Nanobody design against a Ruminococcus cytidine deaminase family protein

The target is a cytidine deaminase family protein from Ruminococcus, or possibly one domain of it. The site spans its N-terminal helix and neighbouring loops and strands.

Target sequence: MDKEWEKLYVEACRLQGEKKLSKYMKVGSVAAAILTTNGNIYSGVSLANSCAVGLCAERNAIGTMLTNGETEISRIIAVKDNGRIINPCGVCQECMCQLGAYSKNIKIMMSNHEVRTLSELINEWWGNQSDE

Starting nanobody (VHH, 118 residues): QVQLVEYGGGSVQAGGYLRLSCVASGSGGRFLLGGWYRQAPGKERELVASINIVDSTYYADSVKGRFTISRDNAKNTVYLQMNSLKPEDTAVYYCAALWSIEDDTYYWGQGTQVTVSS

In silico complex, binder last:
């Protein structure tokens, strides 16, 4: 069993838990954990909001990573519903693509428990166009 | 590979109790996420309760306060204590588990019948 995936899963499970903050906002329906290429772990919870204000757990975790001066994801996992693994949505996949050329190698734990790279999910990303 | 076997189903009068057990056998490992689902005739399967690797629990609203999920890692077993049973709890109860994060999907048991008569 891969200890680093289990560490990320445990961290995401510790944070996952839906809480209603107001009639406009729920927090923590999803939680995500990132392992950086430097071996550090960053995490985040989802914001589910009225009026399209929300923030995916993955993007929250990426923001935390970036705030701490790190830019390279090695592995990412997201969980909902008390520990069910979910796939990153298209917005989260796009966000990861924009981190840089190395993002193609990001390893993602999929809901079917396979590990896929970001390049396997997005083969013809718009940003792969020739330099202009 | 992991095999899940449910025990403890049966028939009981309304207001009674049952305790279900789900025993995992196979290669080494542990429950990362263990859960109980149920399916009544003509209805979709629904999640009743789950317990994850950090002992966080979830319960469906219909069973909160009456059912308790727990686990015993030494025995690779997840339990569902079902108290104050109602005829509406009548269903086939299935154990499901995430056993290993990189090797497999969810595993399912064969199901055990729970019947609650009024």
């Amino acid at each position: 069993m891969d200890k680093e995936w289990e560490k990320l899963y445990v961290e995401a499970c510790r944070l996952q838990g839906e809480k209603k903050l107001s009639k406009y906002m729920k927090v923590g329906s999803v939680a995500a954990a990132i392992l950086t290429t430097n071996g550090n772990i960053y995490s985040g919870v989802s914001l589910a909001n009225s009026c399209a204000v929300g923030l995916c757990a993955e993007r929250n975790a990426i923001g935390t990573m970036l705030t701490n001066g790190e830019t390279e994801i090695s592995r990412i996992i997201a969980v909902k519903d008390n520990g069910r693994i979910i796939n990153p949505c298209g917005v989260c996949q796009e966000c990861m693509c924009q981190l840089g050329a190395y993002s193609k190698n990001i390893k993602i734990m999929m809901s079917n428990h396979e590990v896929r790279t970001l390049s396997e999910l997005i083969n013809e990303w718009w940003g792969n166009q020739s330099d202009e | 590979q992991v095999q899940l076997v449910e025990y403890g189903g049966g028939s009981v009068q309304a207001g009674g109790y049952l305790r279900l057990s789900c025993v995992a056998s196979g290669s080494g490992g542990r429950f990362l996420l263990g859960g109980w689902y149920r399916q009544a005739p003509g209805k979709e399967r629904e999640l009743v309760a789950s317990i994850n690797i950090v002992d966080s629990t979830y319960y469906a609203d219909s069973v909160k306060g009456r059912f308790t999920i727990s686990r015993d890692n030494a025995k690779n077993t997840v339990y569902l204590q079902m108290n104050s049973l109602k005829p509406e709890d009548t269903a086939v109860y299935y154990c499901a588990a995430l056993w290993s994060i990189e090797d497999d999907t969810y595993y399912w048991g064969q199901g055990t019948q729970v019947t609650v008569s009024s």

Numbering is sequential along each chain and follows no antibody scheme. Every structure and every effect on binding here is a computational prediction, not a measurement.

In the starting model, the binder's CDR1 lies against target Glu6, Tyr9 and Gly83. CDR2 meets the helix and target Asn82, while CDR3 reaches target Tyr9, Ile85, Met109 and His113. Each step is compared with the parent sequence, the best design up to that point.

1. Entry for the Tyr58 to Leu variant. Predicted verdict: improved binder. In CDR2, tyrosine rests against target Asn82, whereas leucine touches both that residue and the adjacent Asp81. The smaller aliphatic side chain may fit this target loop more closely than a flat ring. Leu58 is carried forward.

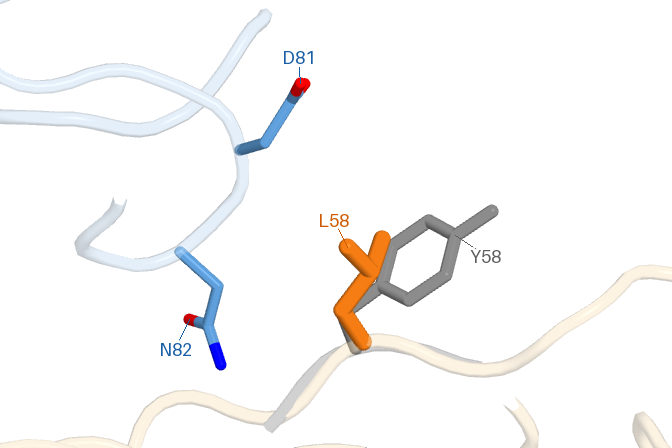
Binder Tyr58 to Leu, with the old side chain gray, the new one orange, and target Asp81 and Asn82 blue. The close-ups each come from a single predicted structure, whose polar contacts are dashed; the text counts only contacts that most of the models share.

2. Entry for Leu33 to Asp with Asn52 to Asp; relative to the parent sequence, predicted binding deteriorates sharply. Leu33 in CDR1 lies against target Gly83, and Asn52 in CDR2 hydrogen-bonds to the backbone and side chain of target Asn82. The variant cannot be placed reliably. Burying carboxylates and losing an amide donor could both be costly, but the effects of the mutations cannot be separated. Neither is kept.

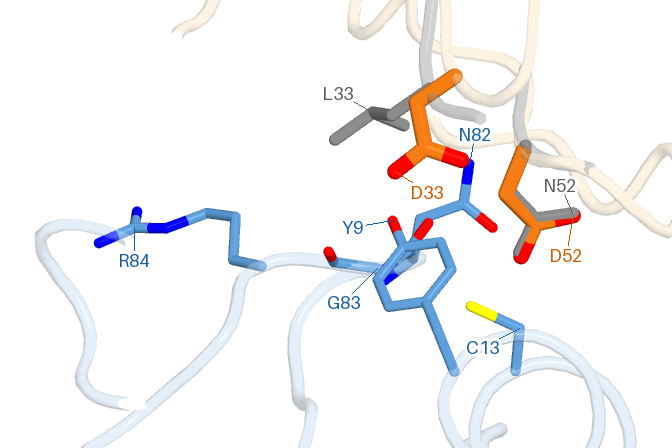
Binder Leu33 to Asp and Asn52 to Asp, laid onto the parent's pose, with target Tyr9, Cys13, Asn82, Gly83 and Arg84.

3. Against the target, the Thr57 to Glu variant is predicted to perform on par with the parent sequence. Either residue at this CDR2 position only grazes target Asn82, which may be why the added length and charge matter little. Thr57 stays.

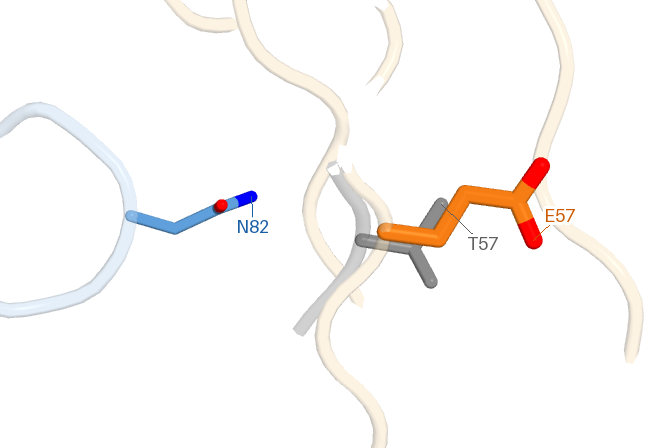
Binder Thr57 to Glu beside target Asn82.

4. There is reason to expect that Gly29 to Asp makes binding stronger. Neither residue at this CDR1 position holds a consistent contact with the target. Elsewhere, the backbone of binder Ile101 gains a hydrogen bond to target His113, and binder Ile53 loses touch with target Cys13. Replacing a flexible glycine may influence loop shape, but the contacts offer no direct explanation. Asp29 joins the parent sequence.

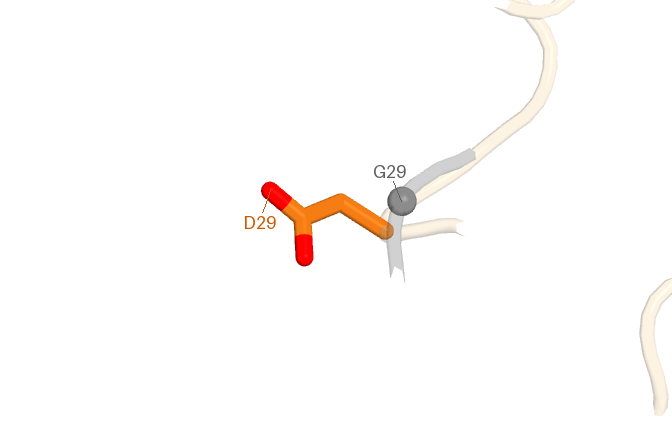
Binder Gly29 to Asp, with no target residue near enough to draw.

5. Entry for the Asn52 to His variant. Predicted verdict: severely impaired binder. Asparagine sits against target Asn82, bonding to its backbone and side chain, while the histidine variant has no dependable placement. A bulkier imidazole ring probably cannot reproduce the amide's hydrogen-bond geometry. Asn52 stays.

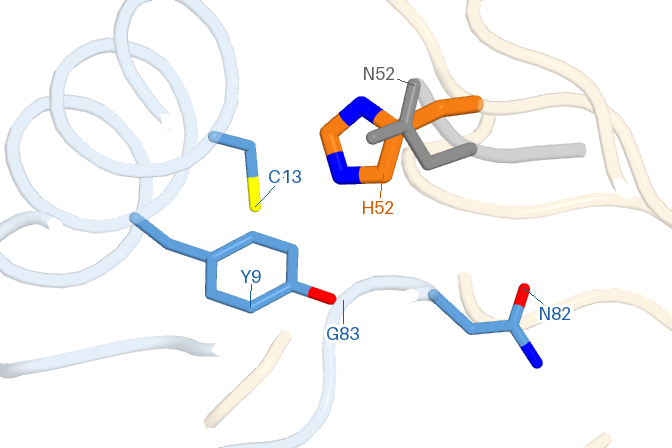
Binder Asn52 to His with target Tyr9, Cys13, Asn82 and Gly83.

6. Entry for Ile101 to His; relative to the parent sequence, computed binding deteriorates. In CDR3, isoleucine nestles against target Trp5, Tyr9 and Met109, and its backbone bonds to target His113. Histidine sustains none of this, and binder Glu102 also leaves target Trp5. New contacts from binder Leu32 to target Met1 and binder Ile53 to target Cys13 apparently do not compensate. This hydrophobic patch seems to suit an aliphatic side chain better than a polar ring. Ile101 stays.

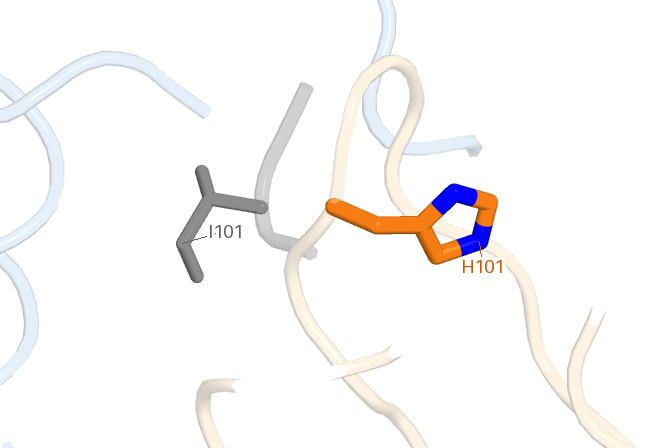
Binder Ile101 to His, with the old binder laid onto the new pose and no target residue near enough to draw.

7. The Leu58 to Phe variant is predicted to perform worse than the parent sequence. Phenylalanine keeps the contact with target Asn82 but gives up target Asp81. It resembles the original tyrosine in this, suggesting that the drawback is the ring itself more than the hydroxyl. Leu58 stays.

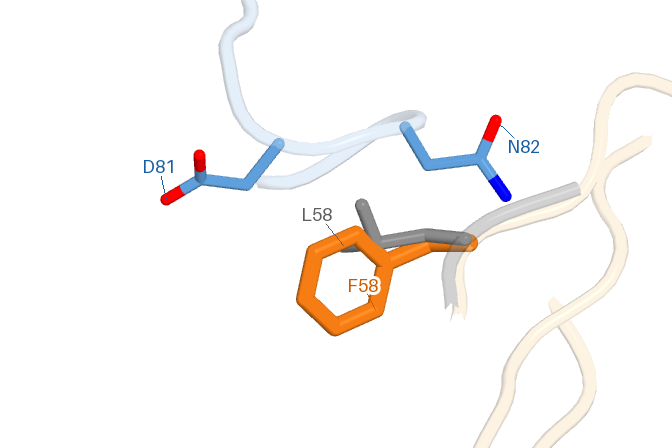
Binder Leu58 to Phe beside target Asp81 and Asn82.

8. Asp104 to Pro is expected to make binding neither stronger nor weaker. Both residues lean on target His113 from CDR3, so that contact does not appear to need a carboxylate. Binder Glu102 loses its contact with target Trp5 at no evident net cost. The parent sequence keeps Asp104.

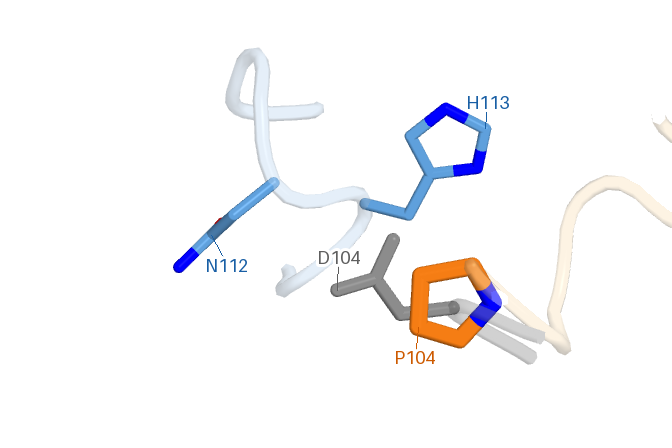
Binder Asp104 to Pro beside target Asn112 and His113.

9. Entry for the variant combining Leu58 to Ile and Glu102 to Ala. Predicted verdict: greatly impaired binder. Ile58 still meets target Asp81 and Asn82. In CDR3, Glu102 lies against target Asp2 and Trp5 and bonds to the Asp2 backbone, despite the neighbouring negative charges. Alanine touches only target Met1, while binder Ile53 gains target Cys13. The lost contacts may outweigh any relief from repulsion, though altered branching at binder position 58 could also contribute. Neither mutation is kept.

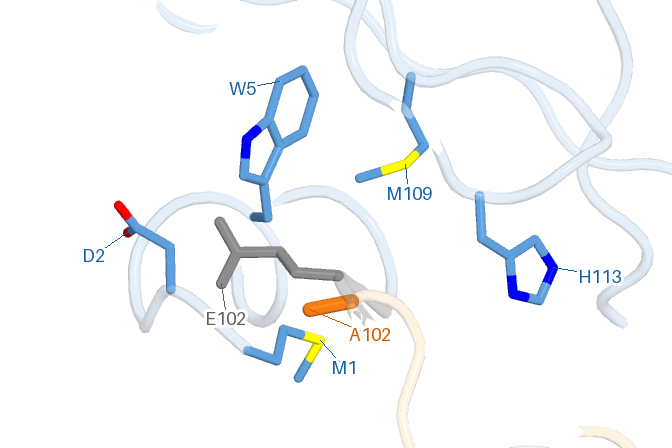
Binder Glu102 to Ala with target Met1, Asp2, Trp5, Met109 and His113.

10. Entry for Leu33 to Ile; relative to the parent sequence, modelled binding deteriorates sharply. Leucine only brushes target Tyr9, Asn82 and Gly83, yet its isomer leaves the binder's placement uncertain. Such light contacts do not explain so large a loss. Branching nearer the backbone may disturb CDR1 or its neighbours. Leu33 stays.

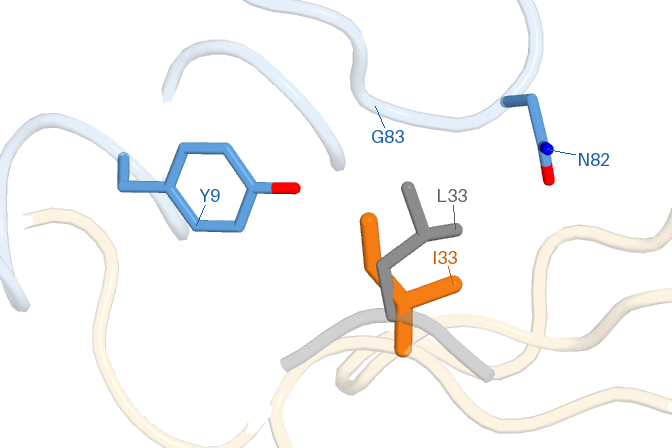
Binder Leu33 to Ile with target Tyr9, Asn82 and Gly83.

11. Against the target, the Leu32 to Ala variant is predicted to perform worse than the parent sequence. Both CDR1 residues touch target Tyr9, but a methyl group presumably covers less of the ring. Binder Ser56 also loses a hydrogen bond to target Asn82 and binder Glu102 leaves target Trp5, although binder Ile53 gains target Cys13. Leu32 is retained.

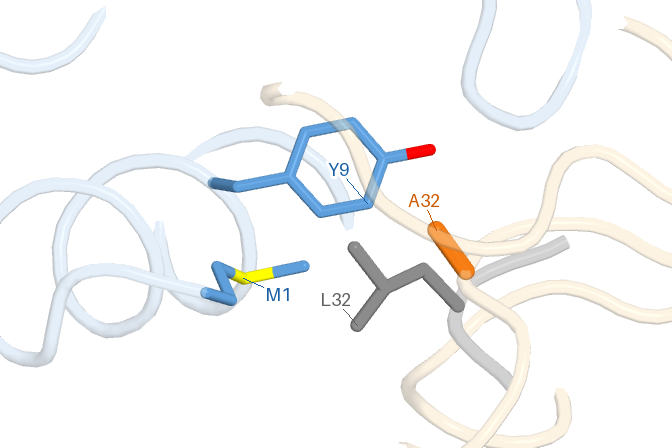
Binder Leu32 to Ala with target Met1 and Tyr9.

12. There is reason to expect that Asn52 to Gln makes binding much weaker. Glutamine retains the amide with which asparagine bonds to target Asn82, but no reliable complex emerges. The extra methylene probably carries that amide out of position. Together with the histidine result, this suggests that reach matters as much as polarity. Asn52 stays.

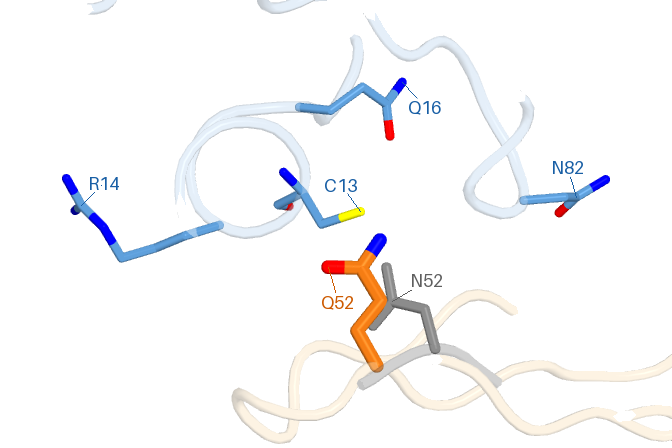
Binder Asn52 to Gln with target Cys13, Arg14, Gln16 and Asn82.

13. Entry for the Leu33 to Tyr variant. Predicted verdict: severely impaired binder. Tyrosine presses against target Asn82, where leucine only skims target Tyr9, Asn82 and Gly83. The contacts alone do not account for the loss. Since isoleucine also fares badly, this position may depend on leucine's particular shape. Leu33 stays.

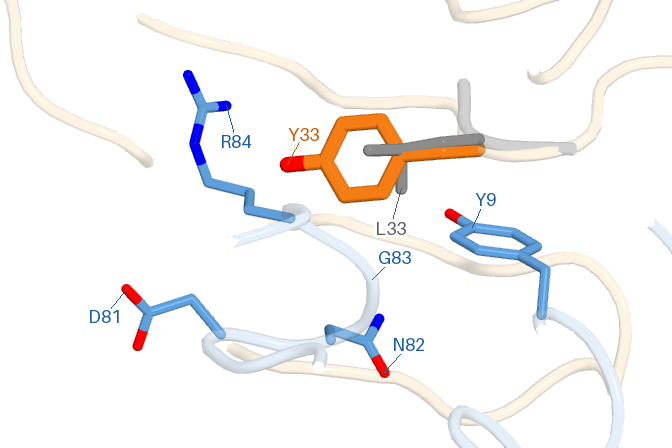
Binder Leu33 to Tyr with target Tyr9 and Asp81 through Arg84.

14. Entry for Ile53 to Met; relative to the parent sequence, predicted binding deteriorates. From CDR2, isoleucine covers Tyr9 and Val10 on the target helix. Methionine keeps both and extends to target Cys13, but binder Val54 loses that same contact. The longer, more flexible chain may merely take over its neighbour's role while costing more to hold still. Ile53 stays.

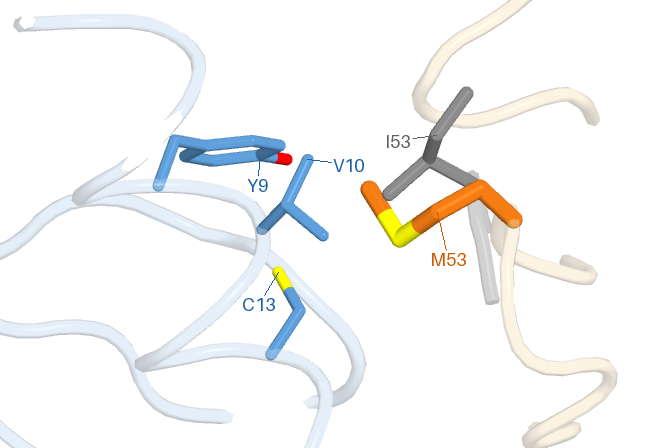
Binder Ile53 to Met with target Tyr9, Val10 and Cys13.

15. The Leu58 to His variant is computed to perform worse than the parent sequence. Histidine contacts target Asn82 but lacks leucine's contact with target Asp81. Tyrosine and phenylalanine behave likewise, supporting the inference that flat rings fit this loop less well, whatever their polarity. Leu58 stays.

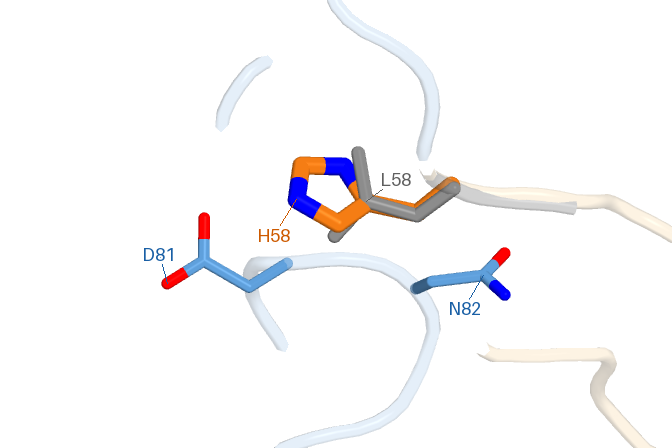
Binder Leu58 to His beside target Asp81 and Asn82.

16. There is reason to expect that Leu98 to Thr makes binding much weaker. Leucine in CDR3 rests on target His113, while threonine makes no lasting target contact. The shorter, more polar, beta-branched side chain probably cannot span the gap. Leu98 stays.

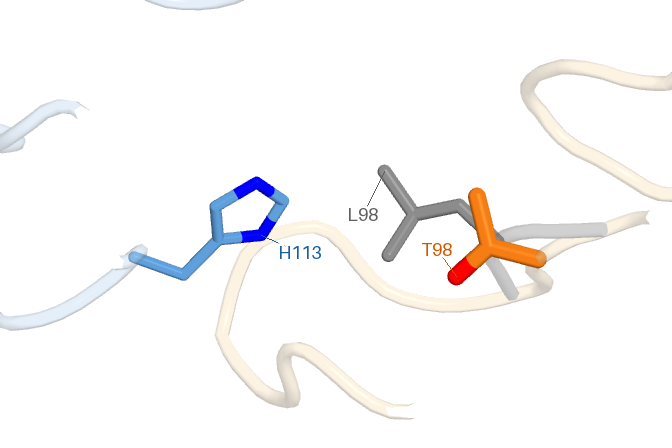
Binder Leu98 to Thr with target His113.

17. Entry for the Leu98 to Asp variant. Predicted verdict: impaired binder. Aspartate replaces nonpolar contact with a hydrogen bond to target His113. Binder Ile53 gains target Cys13, but binder Leu58 loses target Asp81, and binder Glu102 loses target Trp5 along with its closeness to the charge of target Asp2. The new bond may explain why the loss is milder than with threonine, yet it seems a poor exchange for leucine's packing. Leu98 stays.

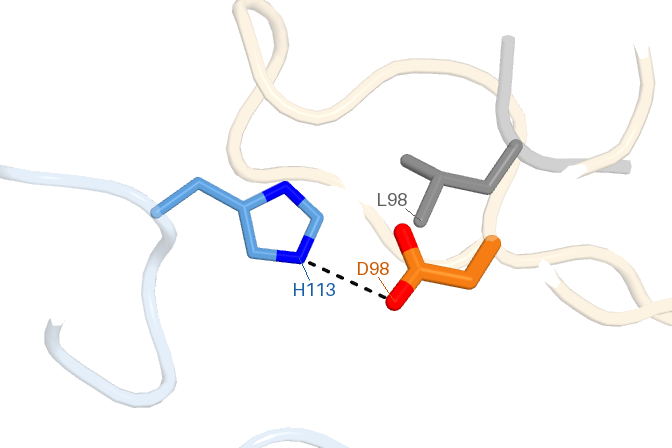
Binder Leu98 to Asp with target His113.

18. Entry for Leu32 to Ile with Glu102 to Tyr; relative to the parent sequence, predicted binding improves. Ile32 preserves the contact with target Tyr9. Tyr102 keeps the hydrogen bond to the target Asp2 backbone and lies against target Met1 and Trp5, without glutamate's like charge. Binder Ile53 gains target Cys13, binder Ile101 trades target Met109 for Glu6, and the backbone of binder Asp103 bonds to target His113. Binder Ser56 loses its side-chain bond to target Asn82. A large neutral ring plausibly suits the target's acidic, partly hydrophobic N-terminus, but neither mutation is tested alone. Both are carried forward.

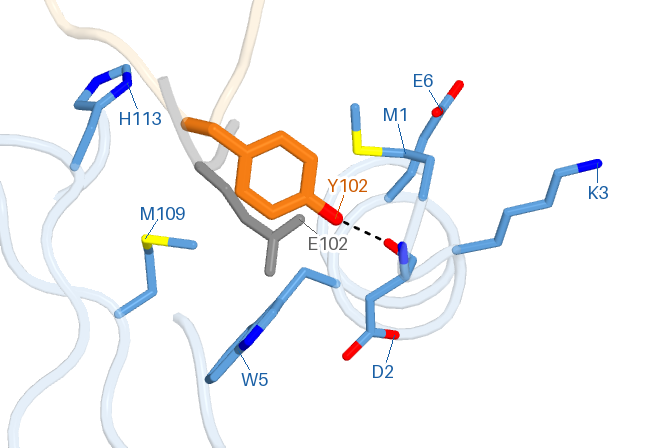
Binder Glu102 to Tyr with target Met1, Asp2, Lys3, Trp5, Glu6, Met109 and His113.

The best design combines Gly29 to Asp, Leu32 to Ile, Tyr58 to Leu and Glu102 to Tyr. It is predicted to bind far better than the starting nanobody, and its interface is modelled with confidence.

Final sequence: QVQLVEYGGGSVQAGGYLRLSCVASGSGDRFILGGWYRQAPGKERELVASINIVDSTLYADSVKGRFTISRDNAKNTVYLQMNSLKPEDTAVYYCAALWSIYDDTYYWGQGTQVTVSS

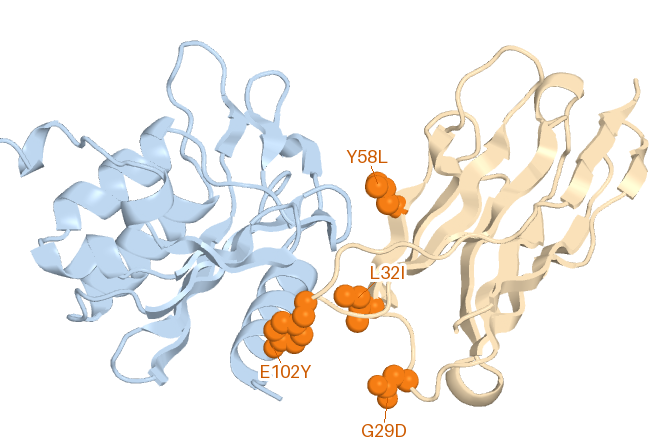
The final complex, with the target pale blue, the binder pale orange, and side chains that differ from the start as orange spheres.

The predictions favor a binder that surrounds target Asn82 with small hydrogen-bonding residues: Ser50, Asn52 and the backbone of Ser56. Binder Asn52 tolerates none of the replacements tried. Beside this polar cluster, they favor leucine at binder position 33, near target Gly83, and leucine over an aromatic ring at position 58, against target Asp81 and Asn82.

Along the target helix, the preference is for substantial aliphatic side chains: binder Ile53, Ile101 and leucine or isoleucine at position 32 gather around target Tyr9, with binder Val54 on target Cys13. Target His113 is best met by binder Leu98 and hydrogen bonds from the CDR3 backbone. Binder Tyr102, at the target's N-terminus, is favored in combination with Ile32, and binder Asp29 appears to help indirectly. Binder positions 57 and 104 accept the mutations tried without benefit.

The predictions argue against shrinking the nonpolar contacts or making them polar, putting a ring at binder position 33, 52 or 58, and assuming that a conservative swap at position 33, 52 or 53 is harmless.